Designing a nanobody against a VapC family toxin

The target is a type II toxin-antitoxin system VapC family toxin from Verrucomicrobiales.

Target sequence: MPFLLDTVTISAFRRPAKAGPQLVQWQQSQQGQIGYLSVVTLNELRFGMKKVQSRDPVFASNLATWYDQIIALPDHFRILNVDRAIAEQAADFRAEHGTSFEDSLIAATAKIHGLTLATRNTADFKPTGISLVNPWEFSP

Starting nanobody, numbered sequentially along the chain: EVQLVESGGGLVQAGGSLRLFCAASGFTVGDYTMAWLRQAPGKRREWVALIDTDGDINYADSVKDRFTISRDNAKNTVSLQMNSLKPEDTAIYFCARRDFFFRILWGQGTQVTVSS

Folding the sequences together gives this model.
């Protein structure tokens, strides 16, 4: 089952000691899968990294190293652009369900590419009808 | 080439201690989440302890306060100090490098047997 990972989910993989045992066990149960990421998620990661640069440059450097590992490892990640089909589907989600701009793009990416969205916040996505999993609720 | 080699397993009496070592080559242990997992006969492979890149540590409840994970960046090793061992701790113990997604690099494992 191929997964689209939202920002919270991919960020938790950097800090699994804080993410908790369900996420760690879910990650192990999916060994060998490729994680899909939207360019919207890359935008959020890079924004967060840049926002913290002046306040905590050591932490920003750690985030930059981690970000570079994500984009440098195509055997682990596939990056999905927002194309016309995704943009139009996202507009429909936003109009029909009141989904936020960012969440509608994520949901549309999952729908167009036939992916299951891995997110901690499944309630925000349920109206879209896409396939969802919450890794923090994983039961082996 | 990238490798993990475990050592330090063996037979020990209940209440005893063992220290496991994991030597890494081909990468720097401090750049990845490193973990110890174990697999008892007839059971799934279960996590035991992990140390992430920021140095944060988490333990399975069953080993909390008895086991200690540590990382030595100078020697490029990760270790697991196991105290107050119980027969239930009998398992093959694996060192693992946990990549961000769904890729885990495993060592070959080392047997720990705790006799009553």
């Amino acid at each position: 089952m191929p997964f689209l990972l939202d920002t919270v989910t991919i960020s938790a993989f950097r800090r699994p000691a804080k993410a908790g045992p369900q996420l760690v066990q879910w990650q192990q149960s999916q060994q060998g899968q490729i994680g899909y990421l939207s360019v919207v998620t890359l935008n959020e990661l890079r924004f967060g990294m840049k926002k913290v640069q002046s306040r905590d440059p050591v932490f920003a450097s750690n985030l930059a190293t981690w970000y570079d590992q994500i984009i440098a490892l195509p055997d682990h990640f596939r990056i999905l652009n927002v194309d016309r089909a995704i943009a139009e589907q996202a507009a429909d989600f936003r109009a029909e369900h009141g989904t936020s701009f960012e969440d509608s793009l994520i949901a549309a990416t999952a729908k167009i590419h036939g992916l299951t969205l891995a997110t901690r916040n499944t309630a925000d996505f349920k109206p879209t009808g896409i396939s969802l999993v919450n890794p923090w609720e994983f039961s082996p | 080439e990238v490798q993990l080699v475990e050592s330090g397993g063996g037979l020990v009496q209940a209440g005893g201690s063992l220290r496991l070592f994991c030597a890494a080559s081909g990468f720097t242990v401090g750049d990845y989440t490193m973990a110890w997992l174990r697999q008892a006969p007839g059971k799934r492979r279960e996590w035991v302890a992990l140390i992430d890149t920021d140095g944060d540590i988490n333990y399975a409840d069953s080993v909390k306060d008895r086991f200690t994970i540590s990382r030595d960046n100078a020697k490029n090793t990760v270790s697991l100090q196991m105290n107050s061992l119980k027969p239930e701790d009998t398992a093959i113990y694996f060192c693992a490098r946990r990549d961000f997604f769904f890729r885990i690099l495993w060592g070959q494992g080392t047997q720990v047997t705790v006799s009553s």

Every structure and binding outcome here is a computed prediction, not a laboratory measurement.

Does a mutant with F101→V and R103→H in the binder's CDR3 show enhanced predicted affinity over the starting design? F101 lies against target L5, I10, F13 and F77, and R103 against target H76. No, predicted affinity is greatly diminished. The model cannot place this mutant reliably, so there are no contacts to explain the drop, and this pair cannot separate the two replacements.

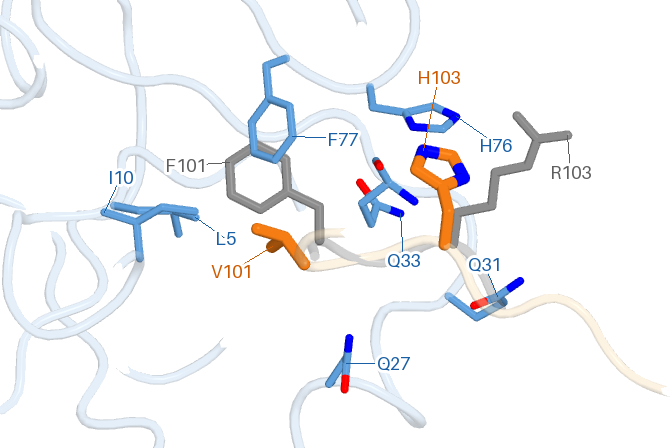
F101→V and R103→H near target L5, I10, Q27, H76 and F77, with old side chains gray, new ones orange and target residues blue. In every panel, a dashed line is a polar contact in that particular model; the text follows the consensus of the predictions, so the two can differ.

Is the binder predicted to bind more tightly with F101→V alone, which shrinks the side chain on that hydrophobic patch? No, modelled binding is essentially unchanged. Valine loses target I10 but keeps L5, F13, F77 and the backbone hydrogen bond to Q27. The ring seems dispensable, which suggests that the previous drop came from R103→H, alone or in combination.

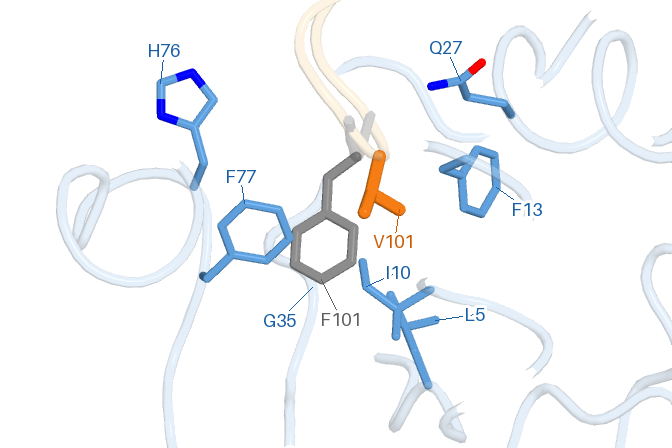
F101→V with target L5, I10, F13, Q27 and F77.

Does D99→E, in CDR3 where the aspartate rests on target H76, make the binder stick better in the model? No, it makes predicted binding worse. The glutamate only grazes target Q27 and H76. Since the charge is the same, the extra length probably fits this spot less well.

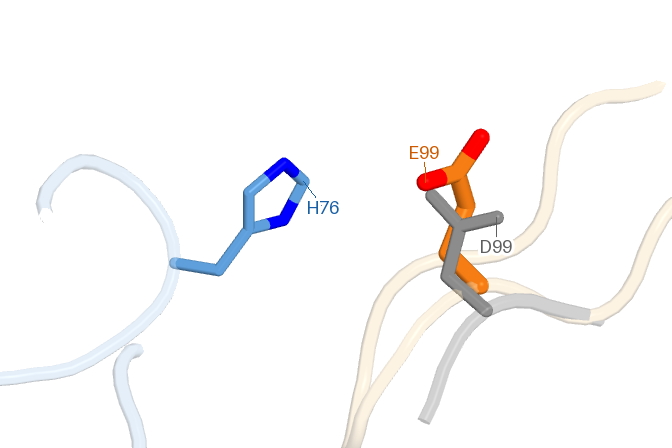
D99→E beside target H76.

Would F100→G with R103→H be a predicted gain or loss for binding? In CDR3, F100 covers target Q69, L73 and F77, while R103 leans on H76. A large loss, with no dependable model of the complex. Glycine removes a broad packing surface and may loosen the loop, but R103→H has already appeared in one steep drop, so the blame cannot be assigned.

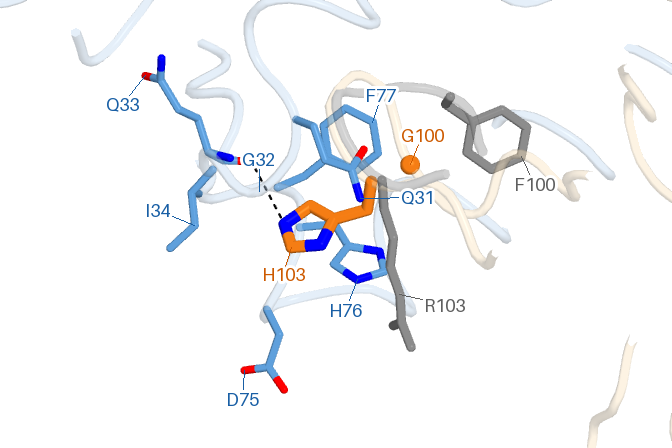
F100→G and R103→H with target Q31, G32, Q33, D75, H76 and F77.

Does combining T33→N with F101→V enhance predicted affinity? T33, in CDR1, sits against target P16, and F101 is on the hydrophobic patch. No, predicted affinity is comparable. N33 stays on P16 and adds a hydrogen bond to the target's F13 backbone, while V101 behaves as it does alone. The new bond may only repay the cost of taking a polar group out of water.

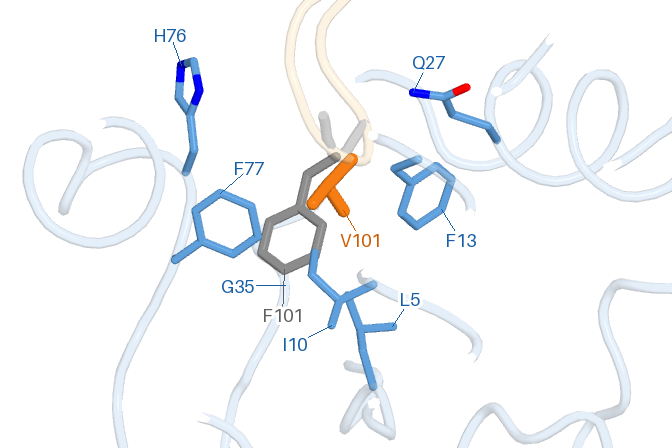
F101→V with target L5, I10, F13, Q27, H76 and F77.

Is tighter binding expected from F101→N, which puts a polar side chain where the ring meets target L5, I10, F13 and F77? Yes, this mutant is predicted to bind more tightly, and it becomes the working design. Asparagine keeps the backbone bond to target Q27, packs against H76 and F77, and forms hydrogen bonds with H76, including its backbone. The binder's F100 also moves from target L73 and F77 toward R14. Position 101 lies where hydrophobic and polar surfaces meet, and asparagine may use the polar side in a way phenylalanine and valine cannot.

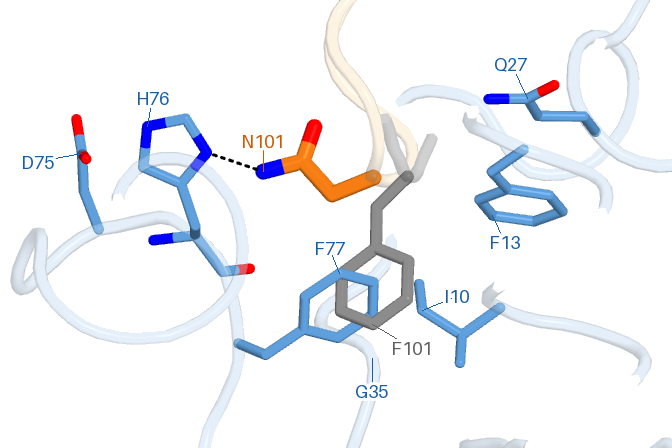
F101→N with target I10, F13, Q27, D75, H76 and F77.

Do T53→D and F100→V help the working design stick in the model? T53, in CDR2, just brushes target R14, and F100 now lies across R14, W66 and Q69. No, they make predicted binding much worse, and no reliable placement emerges. Both mutants that shrink F100 fare badly, which hints that its ring matters, although each carries another replacement.

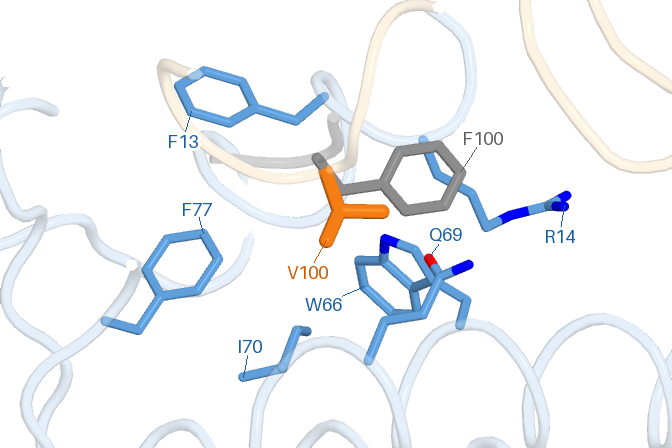
F100→V with target F13, R14, W66, Q69 and I70.

Would D54→W with I57→S, both in CDR2, be a gain or a loss in predicted binding? D54 forms salt bridges with target R14 and R15, whereas I57 hardly reaches A17. Neither one, so the working design stays. Tryptophan packs against target R15 and F59, serine remains marginal, and the binder's D52 picks up a salt bridge to R15. These contacts plausibly offset the lost charge pairs.

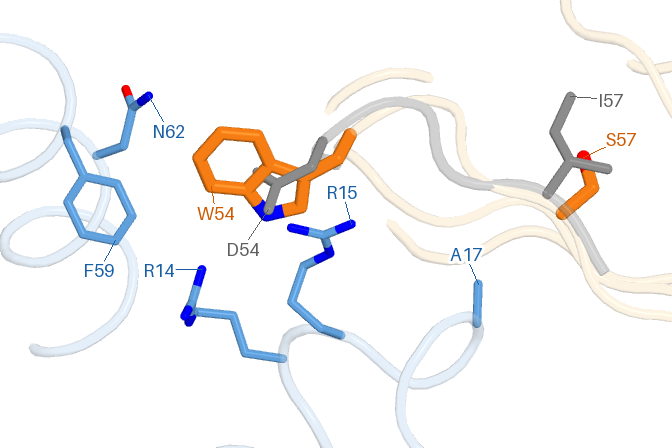
D54→W and I57→S with target R14, R15, A17, F59 and N62.

Does the CDR3 mutant with R98→H and I104→L show enhanced predicted affinity? R98 donates a hydrogen bond to the target's V24 backbone, and I104 rests on Q28 and Q31. Yes, predicted affinity is enhanced, and both replacements join N101 in the working design. H98 packs against target P16 and Q27 and hydrogen bonds to Q27, while L104 makes a backbone bond to Q31. The binder's D52 also gains bonds to the target backbone at A17 and K18. A compact polar ring may fit here better than a long arginine, but neither replacement is tested alone.

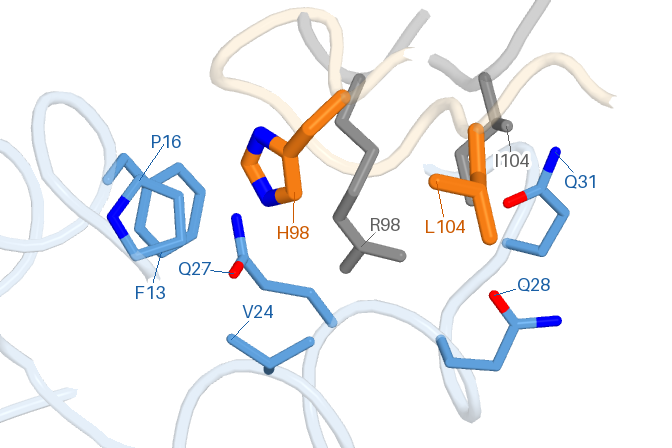
R98→H and I104→L with target F13, P16, V24, Q27, Q28 and Q31.

Is the binder predicted to bind more tightly with T33→F and N58→K? T33 touches target P16, and N58, in CDR2, lies on A17 and hydrogen bonds to its backbone. No, predicted binding is far weaker, and the model settles on no convincing complex. Phenylalanine may crowd a spot that accepts threonine or asparagine, or lysine may be repelled by the target's R15 and K18. Both remain guesses.

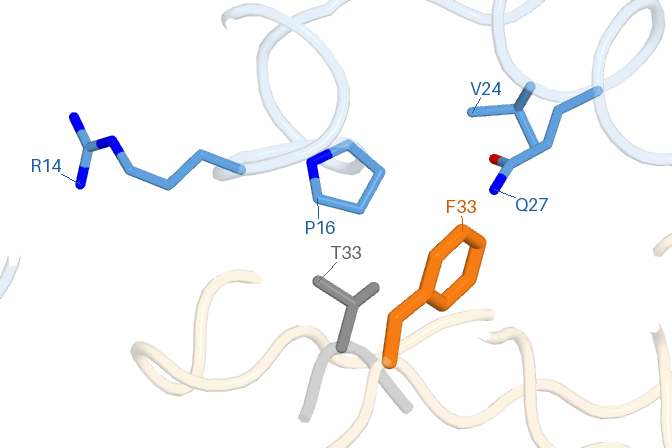
T33→F with target R14, P16, V24 and Q27.

Do D99→E and N101→V improve how well the binder is expected to stick? In the working design, D99 has no lasting target contact, while N101 touches F77 and keeps its backbone bond to Q27. No, they make predicted binding worse. E99 only skims target H76, and V101 packs on F13 and F77 with the Q27 bond intact. The result agrees with the earlier cost of glutamate and the earlier advantage of asparagine, so both may contribute. However, N101's bonds to H76 are already absent from the working design, so they cannot explain this drop.

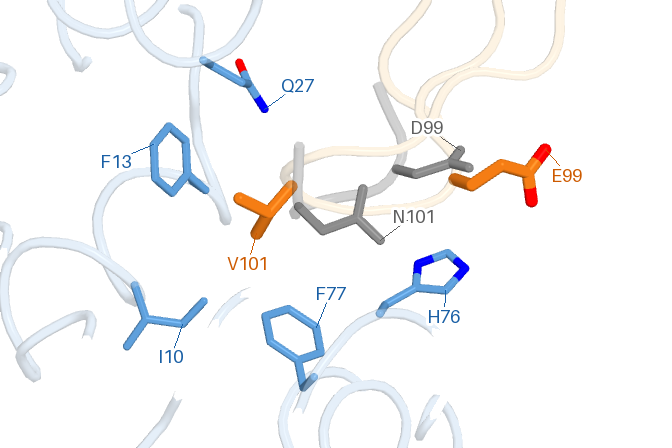
D99→E and N101→V with target I10, F13, Q27, H76 and F77.

Would N58→L be a predicted gain or loss, given that the asparagine lies on target A17 and bonds to its backbone? A gain, and L58 is carried into the working design. Leucine spreads over target A17, G20 and P21, and elsewhere the binder's D31 gains a backbone bond to Q69. These small target residues offer a largely nonpolar surface, and covering it seems to be worth more than the lost hydrogen bond.

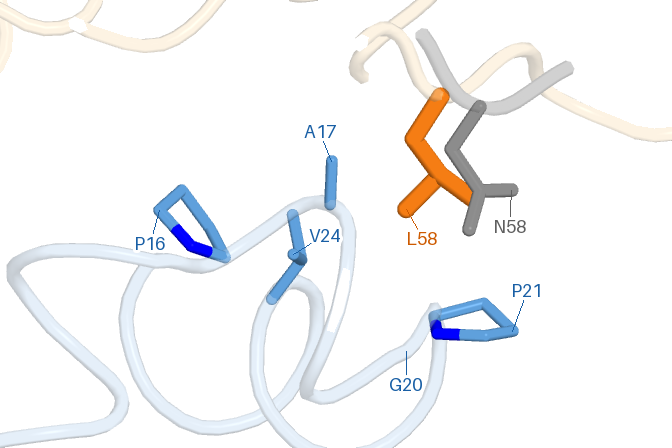
N58→L with target P16, A17, G20, P21 and V24.

Does a mutant with L50→Y and R103→S have enhanced predicted affinity? L50, in CDR2, lies on target P16, A17 and V24, while R103 now only brushes D75 and H76. No, predicted affinity is comparable, and neither is kept. Tyrosine retains P16 and V24, and serine merely grazes target G32. Arginine therefore seems unnecessary at 103, so any harm from R103→H may be particular to histidine or to those earlier designs.

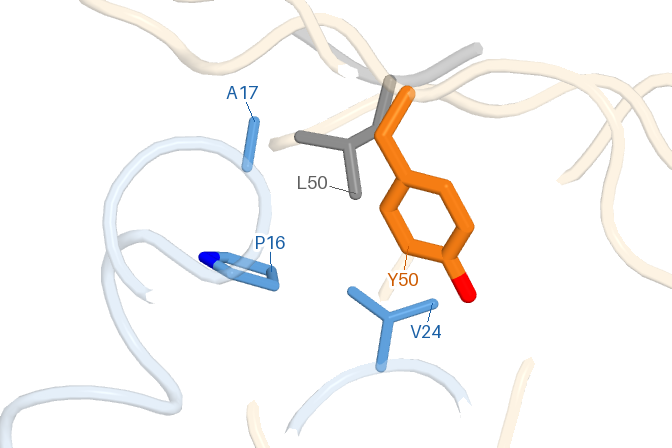
L50→Y with target P16, A17 and V24.

Is tighter binding predicted for F102→Y? This CDR3 ring sits among target F3, L5, F13, W26, Q27, Q30, Q33 and G35, and its backbone pairs with that of G32. No, predicted binding is much weaker. Tyrosine touches only target Q27 and Q28, and the backbone bond is gone. The replacement adds just a hydroxyl, so the pocket probably lacks either room or a polar partner for it.

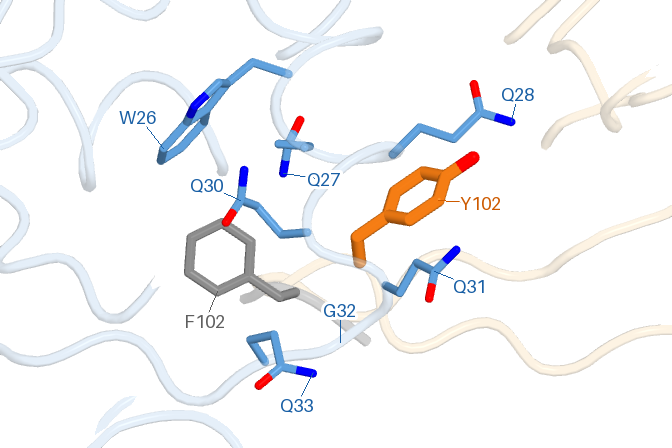
F102→Y with target W26, Q27, Q28, Q30, Q31, G32 and Q33.

Does L58→Y, where the leucine covers target A17, G20 and P21, make the binder stick better in the model? No, it makes predicted binding worse. Tyrosine keeps A17 and P21 but loses G20, and the binder's L50 and D52 slip off target P16. A rigid ring may follow this surface less closely than leucine and push its neighbours aside.

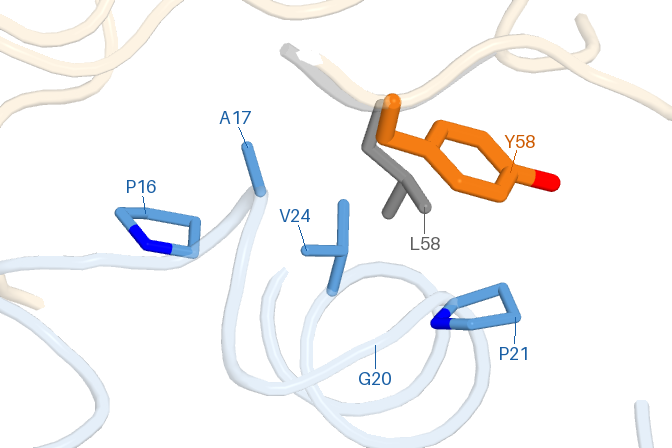
L58→Y with target P16, A17, G20, P21 and V24.

Which design comes out best overall? It is the working design with N58→L, R98→H, F101→N and I104→L, which is predicted to bind far better than the start, with a confidently modelled interface.

Final sequence: EVQLVESGGGLVQAGGSLRLFCAASGFTVGDYTMAWLRQAPGKRREWVALIDTDGDILYADSVKDRFTISRDNAKNTVSLQMNSLKPEDTAIYFCARHDFNFRLLWGQGTQVTVSS

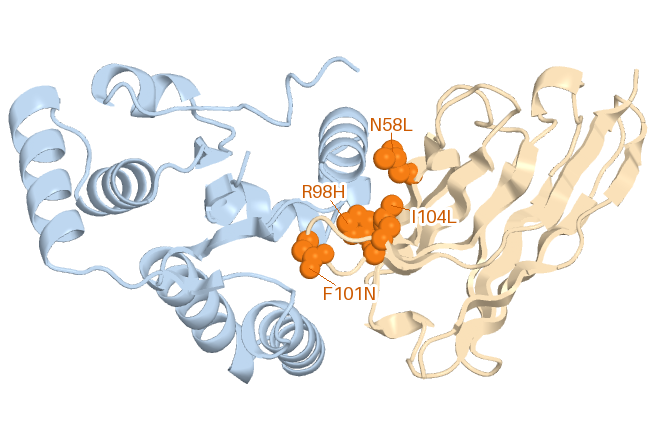
The whole final complex, with the target pale blue, the binder pale orange and side chains that differ from the start as orange spheres.

What does this target want from a binder? The predictions favor phenylalanine at binder position 102, filling the pocket lined by target F3, L5, F13 and W26, and probably another at 100, across R14, W66 and Q69. Between them, they prefer asparagine at 101 to phenylalanine or valine. Histidine at 98, against target Q27, and leucine at 104 are favored as a pair. Leucine suits position 58, continuing the nonpolar cover that the binder's T33, W47 and L50 give target P16, A17, P21 and V24. The binder's D52, D54 and D56 meet the positive charge of target R14 and R15, though D54 appears replaceable.

The clearest replacements to avoid, by these predictions, are tyrosine at 102 or 58 and glutamate at 99. Small side chains at 100, histidine at 103, phenylalanine at 33, aspartate at 53 and lysine at 58 are suspect too, but each appears only alongside another replacement.